Q: The target is peptidyl-tRNA hydrolase: MVEYKQCIIIRDDLKLSKGKLAVQVAHAAVSAAEWASRSDLENWKEGGQKKVVLRVEKLQDLFELKEKARREGLSTALITDAGLTEIAPGTVTVLGIGPARADYIDKVTGNLKLV

The starting binder is a nanobody: EVQLLESGGGEVQPGGSLRLSCAASGFTFSIALMSWYRQAPGKQREWVSTIDIGGRTHYAESVKGRFTISRDNAKNTLYLQMSSLRAEDTAVYYCAAEVGKLDSAGNIYFSTRDYWGQGTLVTVKP

Predicted starting complex, target first:
């Protein structure tokens, strides 16, 4: 069976509390899934909604990954924090990619480190 | 209806300067993440620069120090000031917007549906 997954990318250079990070990851997961194709979404849900959280060093990496994901036809969602007290308003925090076939996701994120 | 219209492209000598503009309408510009991308002939489109809703700017390494992104929220316009232009900067330049939505807690998030202009050609003569 072809495996499906969603990847969620956080920034190493951004210090968020555990609760804030969890909420930002959840936003990315829901938002990215909202724009996935019906087929990808249904296959991912049937397979248990596998999610992998990965990390990058800096914000620039998220913009580059997002464009790479777009070139592969993958859904994305970029999450911004507009009003939290932990970081400056308007900070981009997390990138969601997929869900989609794991092999397509791996073309974009396969060399990134786990959290 | 969302519209993005780039202007300011043209031909320029190496070392020259150009200022690109992107007029936006059909969405709340002030809560959009605004970016420039470019595509050289025969190459994949690449990210150039982004300015976030807080006004912070970010650049690809290939343009850092030479290009300046800015926005005027009162005029719904995004700018790219390009200086010290080189032959490898020759490309069609695209304005892109990721339009945000606010939740009740004040968080903004973006969808995968971003909006793109038709592009403006910049040619740096050898």
């Amino acid at each position: 069976m072809v495996e499906y997954k969603q990847c969620i990318i956080i920034r190493d250079d951004l210090k968020l509390s555990k609760g804030k990070l969890a909420v930002q990851v959840a936003h990315a997961a829901v938002s990215a899934a909202e724009w996935a194709s019906r087929s990808d979404l249904e296959n991912w849900k049937e397979g248990g909604q596998k999610k992998v959280v990965l990390r990058v060093e800096k914000l620039q990496d998220l913009f580059e990954l997002k464009e790479k994901a777009r070139r592969e036809g993958l859904s994305t969602a970029l999450i911004t924090d507009a009003g939290l007290t932990e970081i400056a308003p308007g900070t981009v925090t997390v990138l969601g990619i997929g869900p989609a076939r794991a092999d397509y996701i791996d073309k974009v994120t396969g060399n990134l480190k786990l959290v | 209806e969302v519209q993005l219209l780039e202007s300011g492209g043209g031909e320029v000598q190496p070392g020259g300067s150009l200022r690109l503009s992107c007029a936006a309408s059909g969405f709340t510009f002030s809560i959009a993440l605004m970016s420039w991308y470019r595509q050289a002939p025969g190459k994949q489109r690449e990210w150039v620069s982004t300015i976030d809703i807080g006004g912070r700017t970010h650049y690809a390494e290939s343009v850092k120090g030479r290009f300046t992104i800015s926005r005027d929220n009162a005029k719904n316009t995004l700018y790219l000031q390009m200086s010290s232009l080189r032959a490898e900067d020759t490309a069609v330049y695209y304005c892109a917007a990721e339009v945000g939505k606010l939740d009740s807690a004040g968080n903004i998030y973006f969808s995968t549906r971003d909006y793109w202009g038709q592009g403006t050609l910049v040619t740096v003569k050898p």

A: Every structure and outcome discussed here comes from computational prediction, not measurement.

Q: With each chain numbered sequentially, the first step changes the binder's lysine 101 to alanine in CDR3. The lysine has no steady target contact. Is the edit predicted to strengthen binding?

A: No, predicted binding stays about the same. Alanine makes no steady contact either, so the position seems to matter little here. The starting sequence remains the working design.

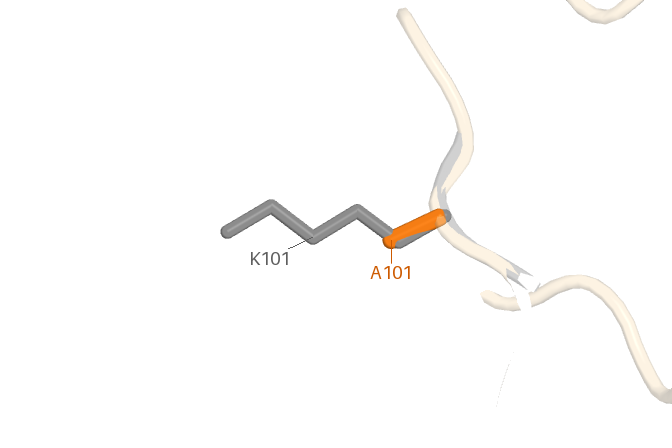
Lysine 101 to alanine, with the old side chain gray and the new one orange; target residues, blue in close-ups, are too distant to appear. These views use one predicted model apiece and draw its polar contacts as dashes; some don't hold up in repeat predictions, and the text doesn't count them.

Q: Next come serine 111 to alanine and threonine 112 to leucine in CDR3. Both old residues touch the target's Trp35, and the threonine also meets its Ser75 and pairs backbones with its Thr76. Should the target gain a stronger partner?

A: No, an equivalent one in the model, so neither edit stays. Leucine keeps only the Trp35 contact, while alanine merely grazes the target. The threonine's other contacts appear dispensable.

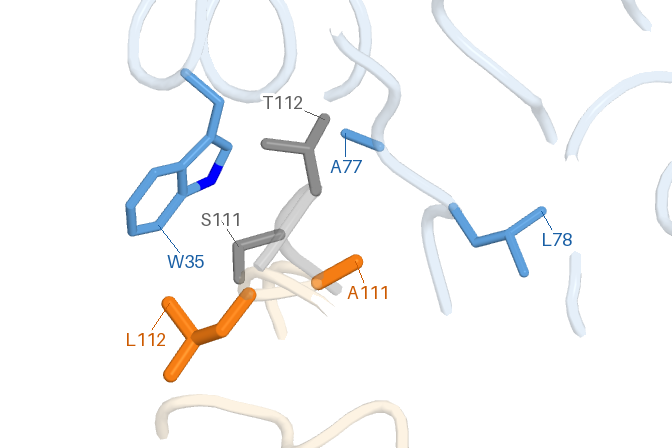
Serine 111 to alanine and threonine 112 to leucine near target Trp35, Ala77 and Leu78, with the old binder overlaid on the new pose.

Q: Take aspartate 52 to threonine in CDR2, with serine 111 to arginine. The aspartate grazes target Gly90, and the serine touches target Trp35. Better, worse or tie?

A: A predicted tie, leaving the working design unchanged. Threonine sits against Gly90 and arginine against Trp35, but some framework contacts disappear, perhaps offsetting any gain.

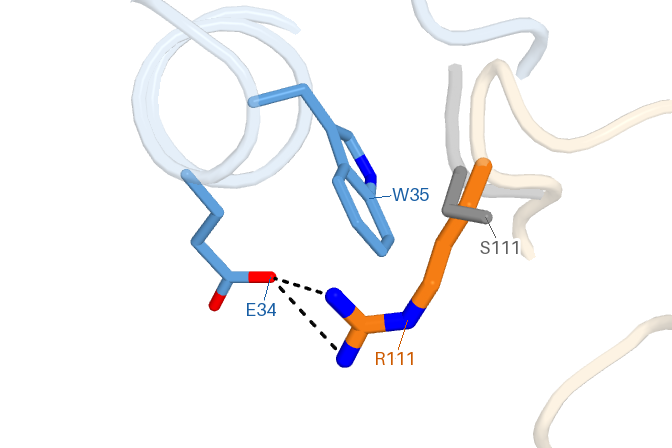
Serine 111 to arginine beside target Glu34 and Trp35.

Q: Binder Ser111 and Arg113 both rest on target Trp35. Does serine 111 to methionine, with arginine 113 to lysine, strengthen binding?

A: No, modelled binding is about level, and both edits are dropped. Methionine keeps the Trp35 contact, while lysine has no steady partner. This stretch of CDR3 seems tolerant in this pose.

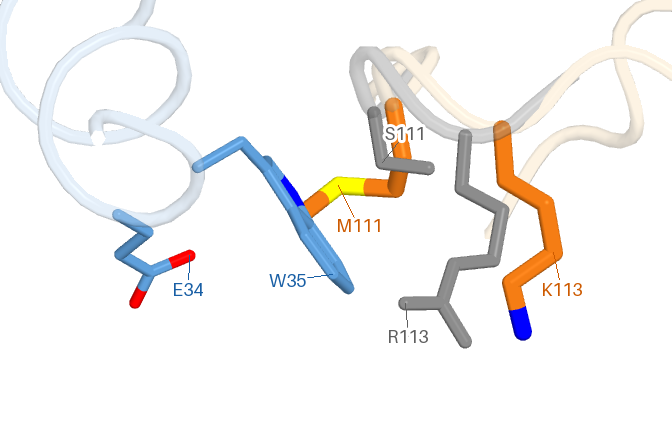
Serine 111 to methionine and arginine 113 to lysine near target Glu34 and Trp35.

Q: In CDR2, Arg56 hydrogen-bonds to target Pro89, Gly90 and Thr91, while CDR3's Leu102 has no steady contact. Would arginine 56 to glycine plus leucine 102 to glutamine make a stronger partner?

A: No, an equivalent one by prediction, so the working design stands. Neither new residue engages the target. The arginine's bonds may be worth little, since water competes for exposed polar groups.

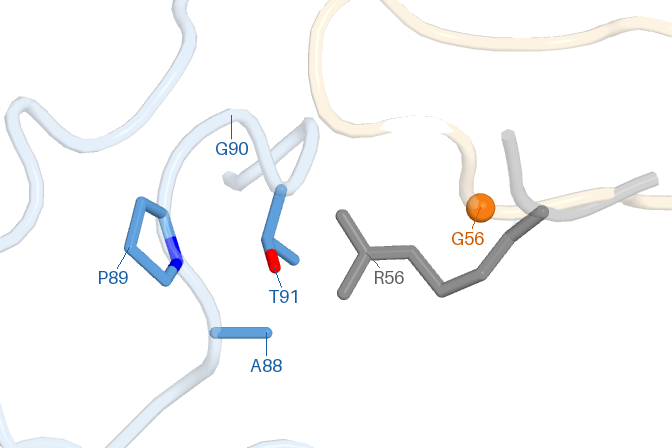
Arginine 56 to glycine beside target Ala88, Pro89, Gly90 and Thr91.

Q: CDR3's Asp103 and Asn107 both brush target His27, and the asparagine also skims target Gln24 and Thr80 through Ala82. How would you tag aspartate 103 to threonine with asparagine 107 to serine?

A: A computed tie, and neither is kept. Serine hydrogen-bonds to His27 and binder Gly106 pairs backbones with target Ala82, while threonine has no steady contact. Extra hydrogen bonds apparently need not bring a net gain.

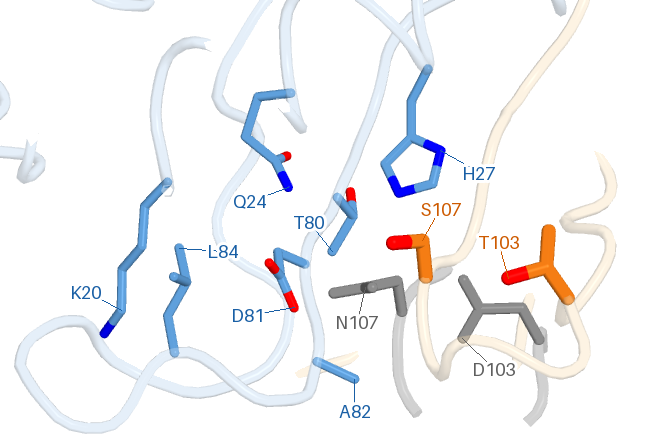
Aspartate 103 to threonine and asparagine 107 to serine near target Gln24, His27 and Ala82.

Q: CDR3's Glu98 lies against target Lys66 and forms salt bridges with it and target Arg70. Does glutamate 98 to aspartate strengthen binding?

A: Yes, it strengthens predicted binding and joins the working design. Aspartate retains just the Lys66 bridge, so the contacts do not explain the gain. Possibly the shorter acid gives up less flexibility on binding.

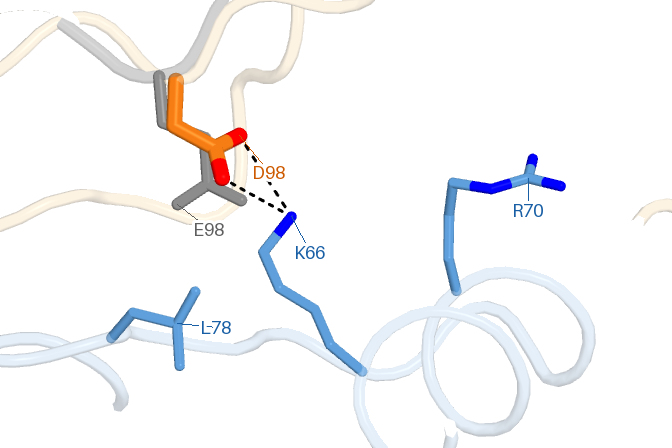
Glutamate 98 to aspartate with target Lys66, Arg70 and Leu78.

Q: Binder Lys101 now forms a salt bridge with target Glu34, and binder Gly106 grazes target Ala82. Could you check whether lysine 101 to alanine with glycine 106 to asparagine gives a stronger partner?

A: Yes, a stronger partner is predicted, and both edits carry forward. The bridge goes, as do some contacts with target Leu78 and Thr80, but the new asparagine meets target Val23. Binder Asp103 engages target His27, and binder Asn107 pairs backbones with Ala82. The loop may sit better against the target helix, though neither edit can take sole credit.

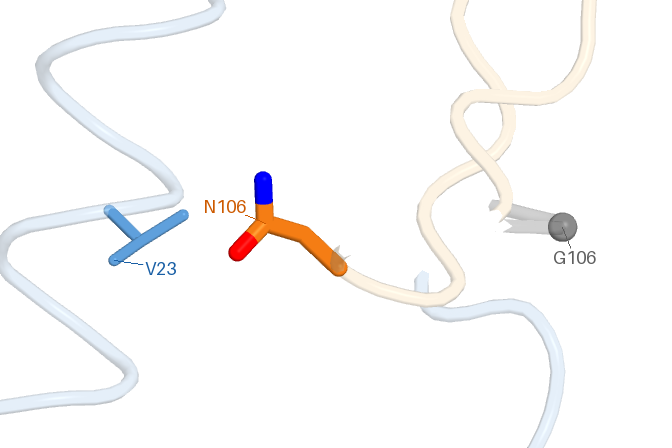
Glycine 106 to asparagine beside target Val23, with the old binder overlaid on the new pose.

Q: Now isoleucine 53 to threonine in CDR2, with asparagine 107 to threonine. The isoleucine touches target Thr80 and Gly90; the asparagine bonds to target Ala82 and touches its Leu84. Better, worse or tie?

A: Worse in the prediction, so both are discarded. The threonines only skim Gly90 and Ala82, and CDR3 loses contacts with target Val23 and His27. Reduced hydrophobic packing at 53 or branching next to the backbone at 107 could be responsible.

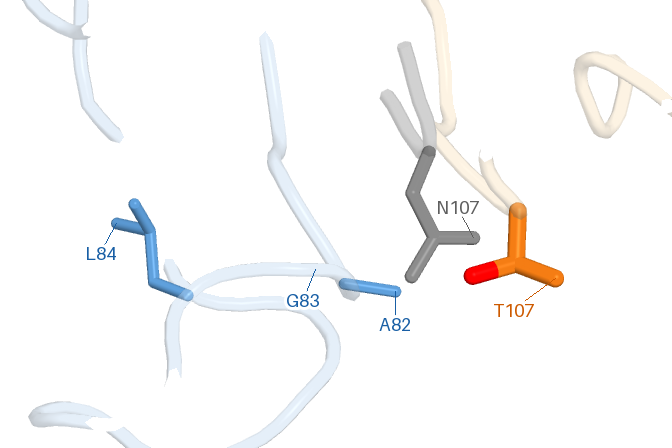
Asparagine 107 to threonine near target Ala82, Gly83 and Leu84.

Q: With that asparagine still against target Ala82 and Leu84, does asparagine 107 to arginine strengthen binding?

A: No, expected binding hardly changes, and asparagine stays. Arginine preserves both the backbone bond and the Leu84 contact, suggesting that backbone placement matters more here than charge.

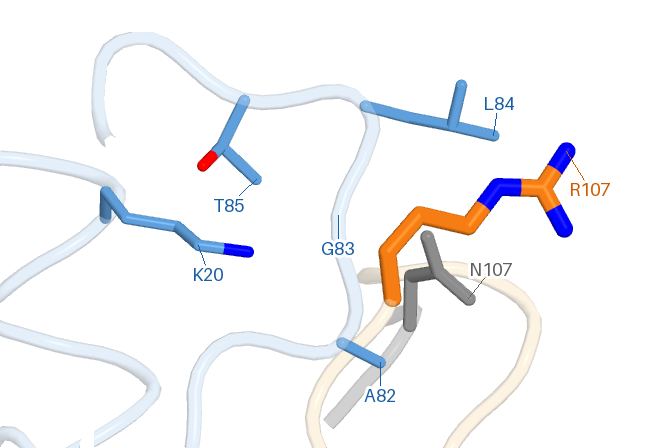
Asparagine 107 to arginine near target Lys20, Ala82 and Leu84.

Q: Binder Asp52 only brushes target Gly90. Would aspartate 52 to serine give the target a stronger partner?

A: Yes, a stronger one as modelled, and serine enters the working design. It nestles against Gly90 and hydrogen-bonds to its backbone, while binder Ile53 and Arg56 gain contacts. A small neutral hydroxyl probably fits this loop better than a charged group that is costly to strip of water.

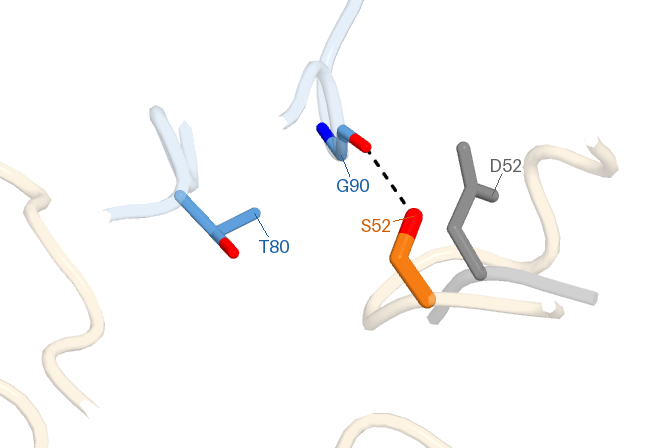
Aspartate 52 to serine with target Thr80 and Gly90.

Q: Binder Ser111 now bonds to the backbone of target Leu78 through both its own backbone and its hydroxyl. Which tag suits serine 111 to lysine?

A: Worse, by a large predicted margin, so serine stays. Lysine trades those bonds for contacts with target Ser31, Thr76 and Ala77, and binder Arg45 loses its salt bridge to target Glu67. The earlier tolerance of alanine, arginine and methionine probably reflects a loop in which serine lacked these bonds to the strand.

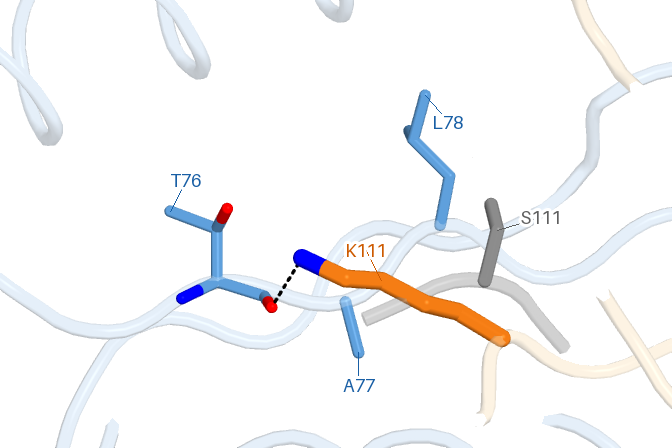
Serine 111 to lysine beside target Thr76, Ala77 and Leu78.

Q: In CDR1, Leu33 makes only glancing contact with target Leu78, Thr80 and Val92. Does leucine 33 to alanine strengthen binding?

A: No, predicted binding gets far weaker, and leucine stays. Alanine has no steady contact, and CDR3 loses contacts with target Ala77 and Gly83. Leucine likely fills hydrophobic space that matters more than its light contacts suggest.

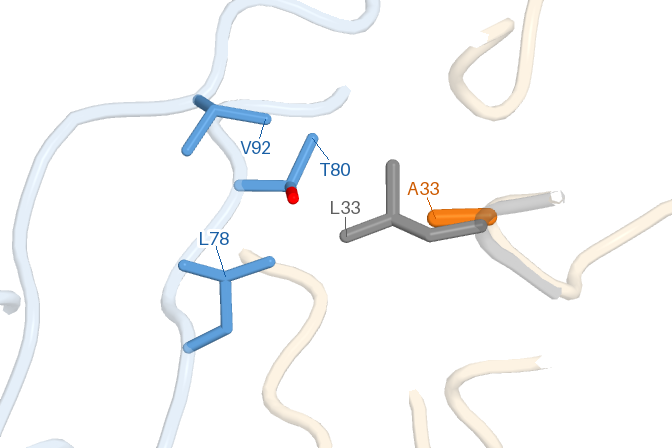
Leucine 33 to alanine facing target Leu78, Thr80 and Val92.

Q: CDR2's His58 leans on target Leu59, and CDR3's Asn106 on target Val23. Would histidine 58 to tyrosine with asparagine 106 to glycine make a stronger partner?

A: No, a far weaker one in the model, so neither is adopted. Tyrosine reaches target Phe63 as well as Leu59, but glycine loses Val23, and binder Asp103 no longer rests against target His27. A loosened CDR3 is plausible, though the bulkier tyrosine may share the blame.

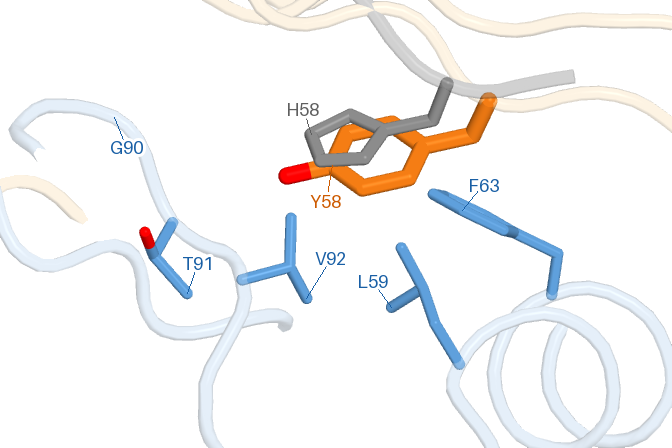
Histidine 58 to tyrosine near target Leu59, Phe63 and Val92.

Q: Consider valine 99 to glycine with tyrosine 109 to tryptophan in CDR3. The valine has no steady contact; the tyrosine lies against target Thr80 and pairs backbones with it. Better, worse or tie?

A: Better by prediction, and both join the working design. The pose shifts, leaving tryptophan without a steady contact. Glycine's backbone bonds to target Lys66, binder Gly99 and Ala101 pair backbones with target Leu78, and binder Asp98 adds a salt bridge to target Arg70. Glycine's flexibility may let this stretch lie along the target strand, but the two edits' effects cannot be separated.

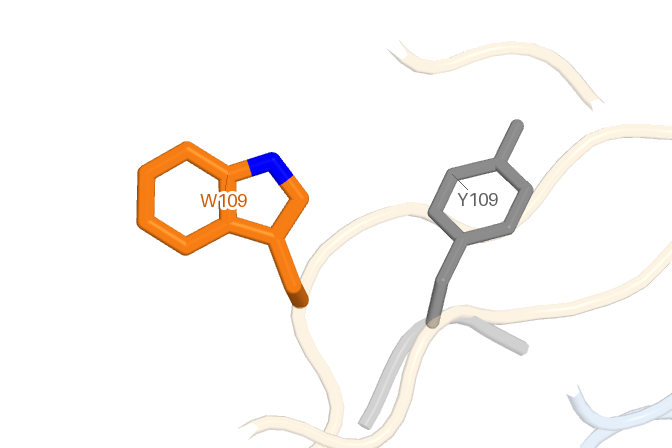
Tyrosine 109 to tryptophan, with the old binder overlaid on the new pose and no target residue near enough to draw.

Q: In this pose, binder Ser111 hydrogen-bonds to target Glu34. Does serine 111 to glycine strengthen binding?

A: No, computed binding gets weaker, so serine remains. Glycine has no steady contact, and binder Thr112 loses its backbone bond to target Trp35. Removing the hydroxyl and freeing the backbone probably unsettles this segment.

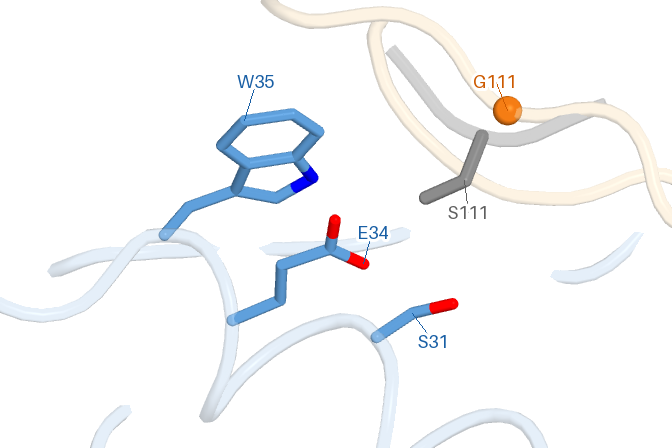
Serine 111 to glycine near target Ser31, Glu34 and Trp35.

Q: Binder Gly99 bonds to target Lys66 and Leu78, while binder Asn106 touches target Val23 and bonds to its His27. Would glycine 99 to asparagine with asparagine 106 to aspartate give a stronger partner?

A: No, a far weaker one is predicted, and both are rejected. The new asparagine has no steady contact, and aspartate only grazes target Lys20, Val23 and His27. The pose shifts, restoring older backbone pairings through binder residues 107 and 109 but costing binder Leu33 its packing. Losing glycine may undo the newer arrangement, although the added charge could also contribute.

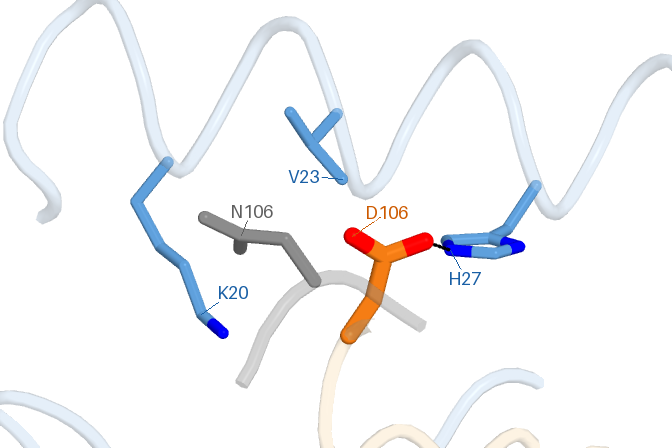
Asparagine 106 to aspartate near target Lys20, Val23 and His27.

Q: Which design comes out best overall?

A: The working design, which is predicted to be far better than the start: EVQLLESGGGEVQPGGSLRLSCAASGFTFSIALMSWYRQAPGKQREWVSTISIGGRTHYAESVKGRFTISRDNAKNTLYLQMSSLRAEDTAVYYCAADGGALDSANNIWFSTRDYWGQGTLVTVKP

It carries aspartate 52 to serine, glutamate 98 to aspartate, valine 99 to glycine, lysine 101 to alanine, glycine 106 to asparagine and tyrosine 109 to tryptophan.

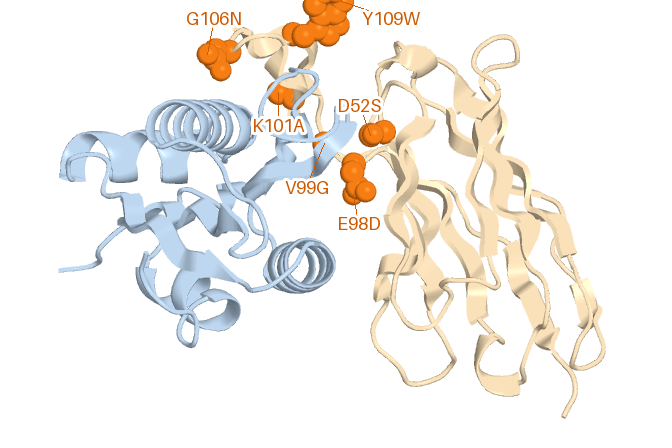
The whole final complex, with the target pale blue, the binder pale orange and side chains that differ from the start as orange spheres.

Q: What does this target want from a binder?

A: The predictions favor a CDR3 whose backbone pairs with target Leu78, Thr80 and Ala82, here through binder Gly99, Ala101 and Asp103, with small side chains at 99 and 101. Acidic binder residues meet the target's positive charges: Asp98 and Asp114 face target Lys66 and Arg70, and Asp103 faces target Lys20. Binder Asn106 lies against the target helix bearing Val23 and His27.

They also favor hydrophobic bulk at binder position 33, over target Leu78 and Val92, and small hydroxyl side chains at 52 and 111, for target Gly90 and Glu34. The binder's unedited framework residues Tyr37, Gln44, Arg45, Trp47 and Trp116 cover the target helix from Gln60 to Arg71.

In the binder, the predictions argue against trimming Leu33 to alanine, or putting lysine or glycine at 111 once serine is hydrogen-bonded there. Replacing Ile53, Gly99 or Asn106 also looks risky, though that evidence comes from paired edits. A position that tolerates change in one arrangement of the loop may not in the next.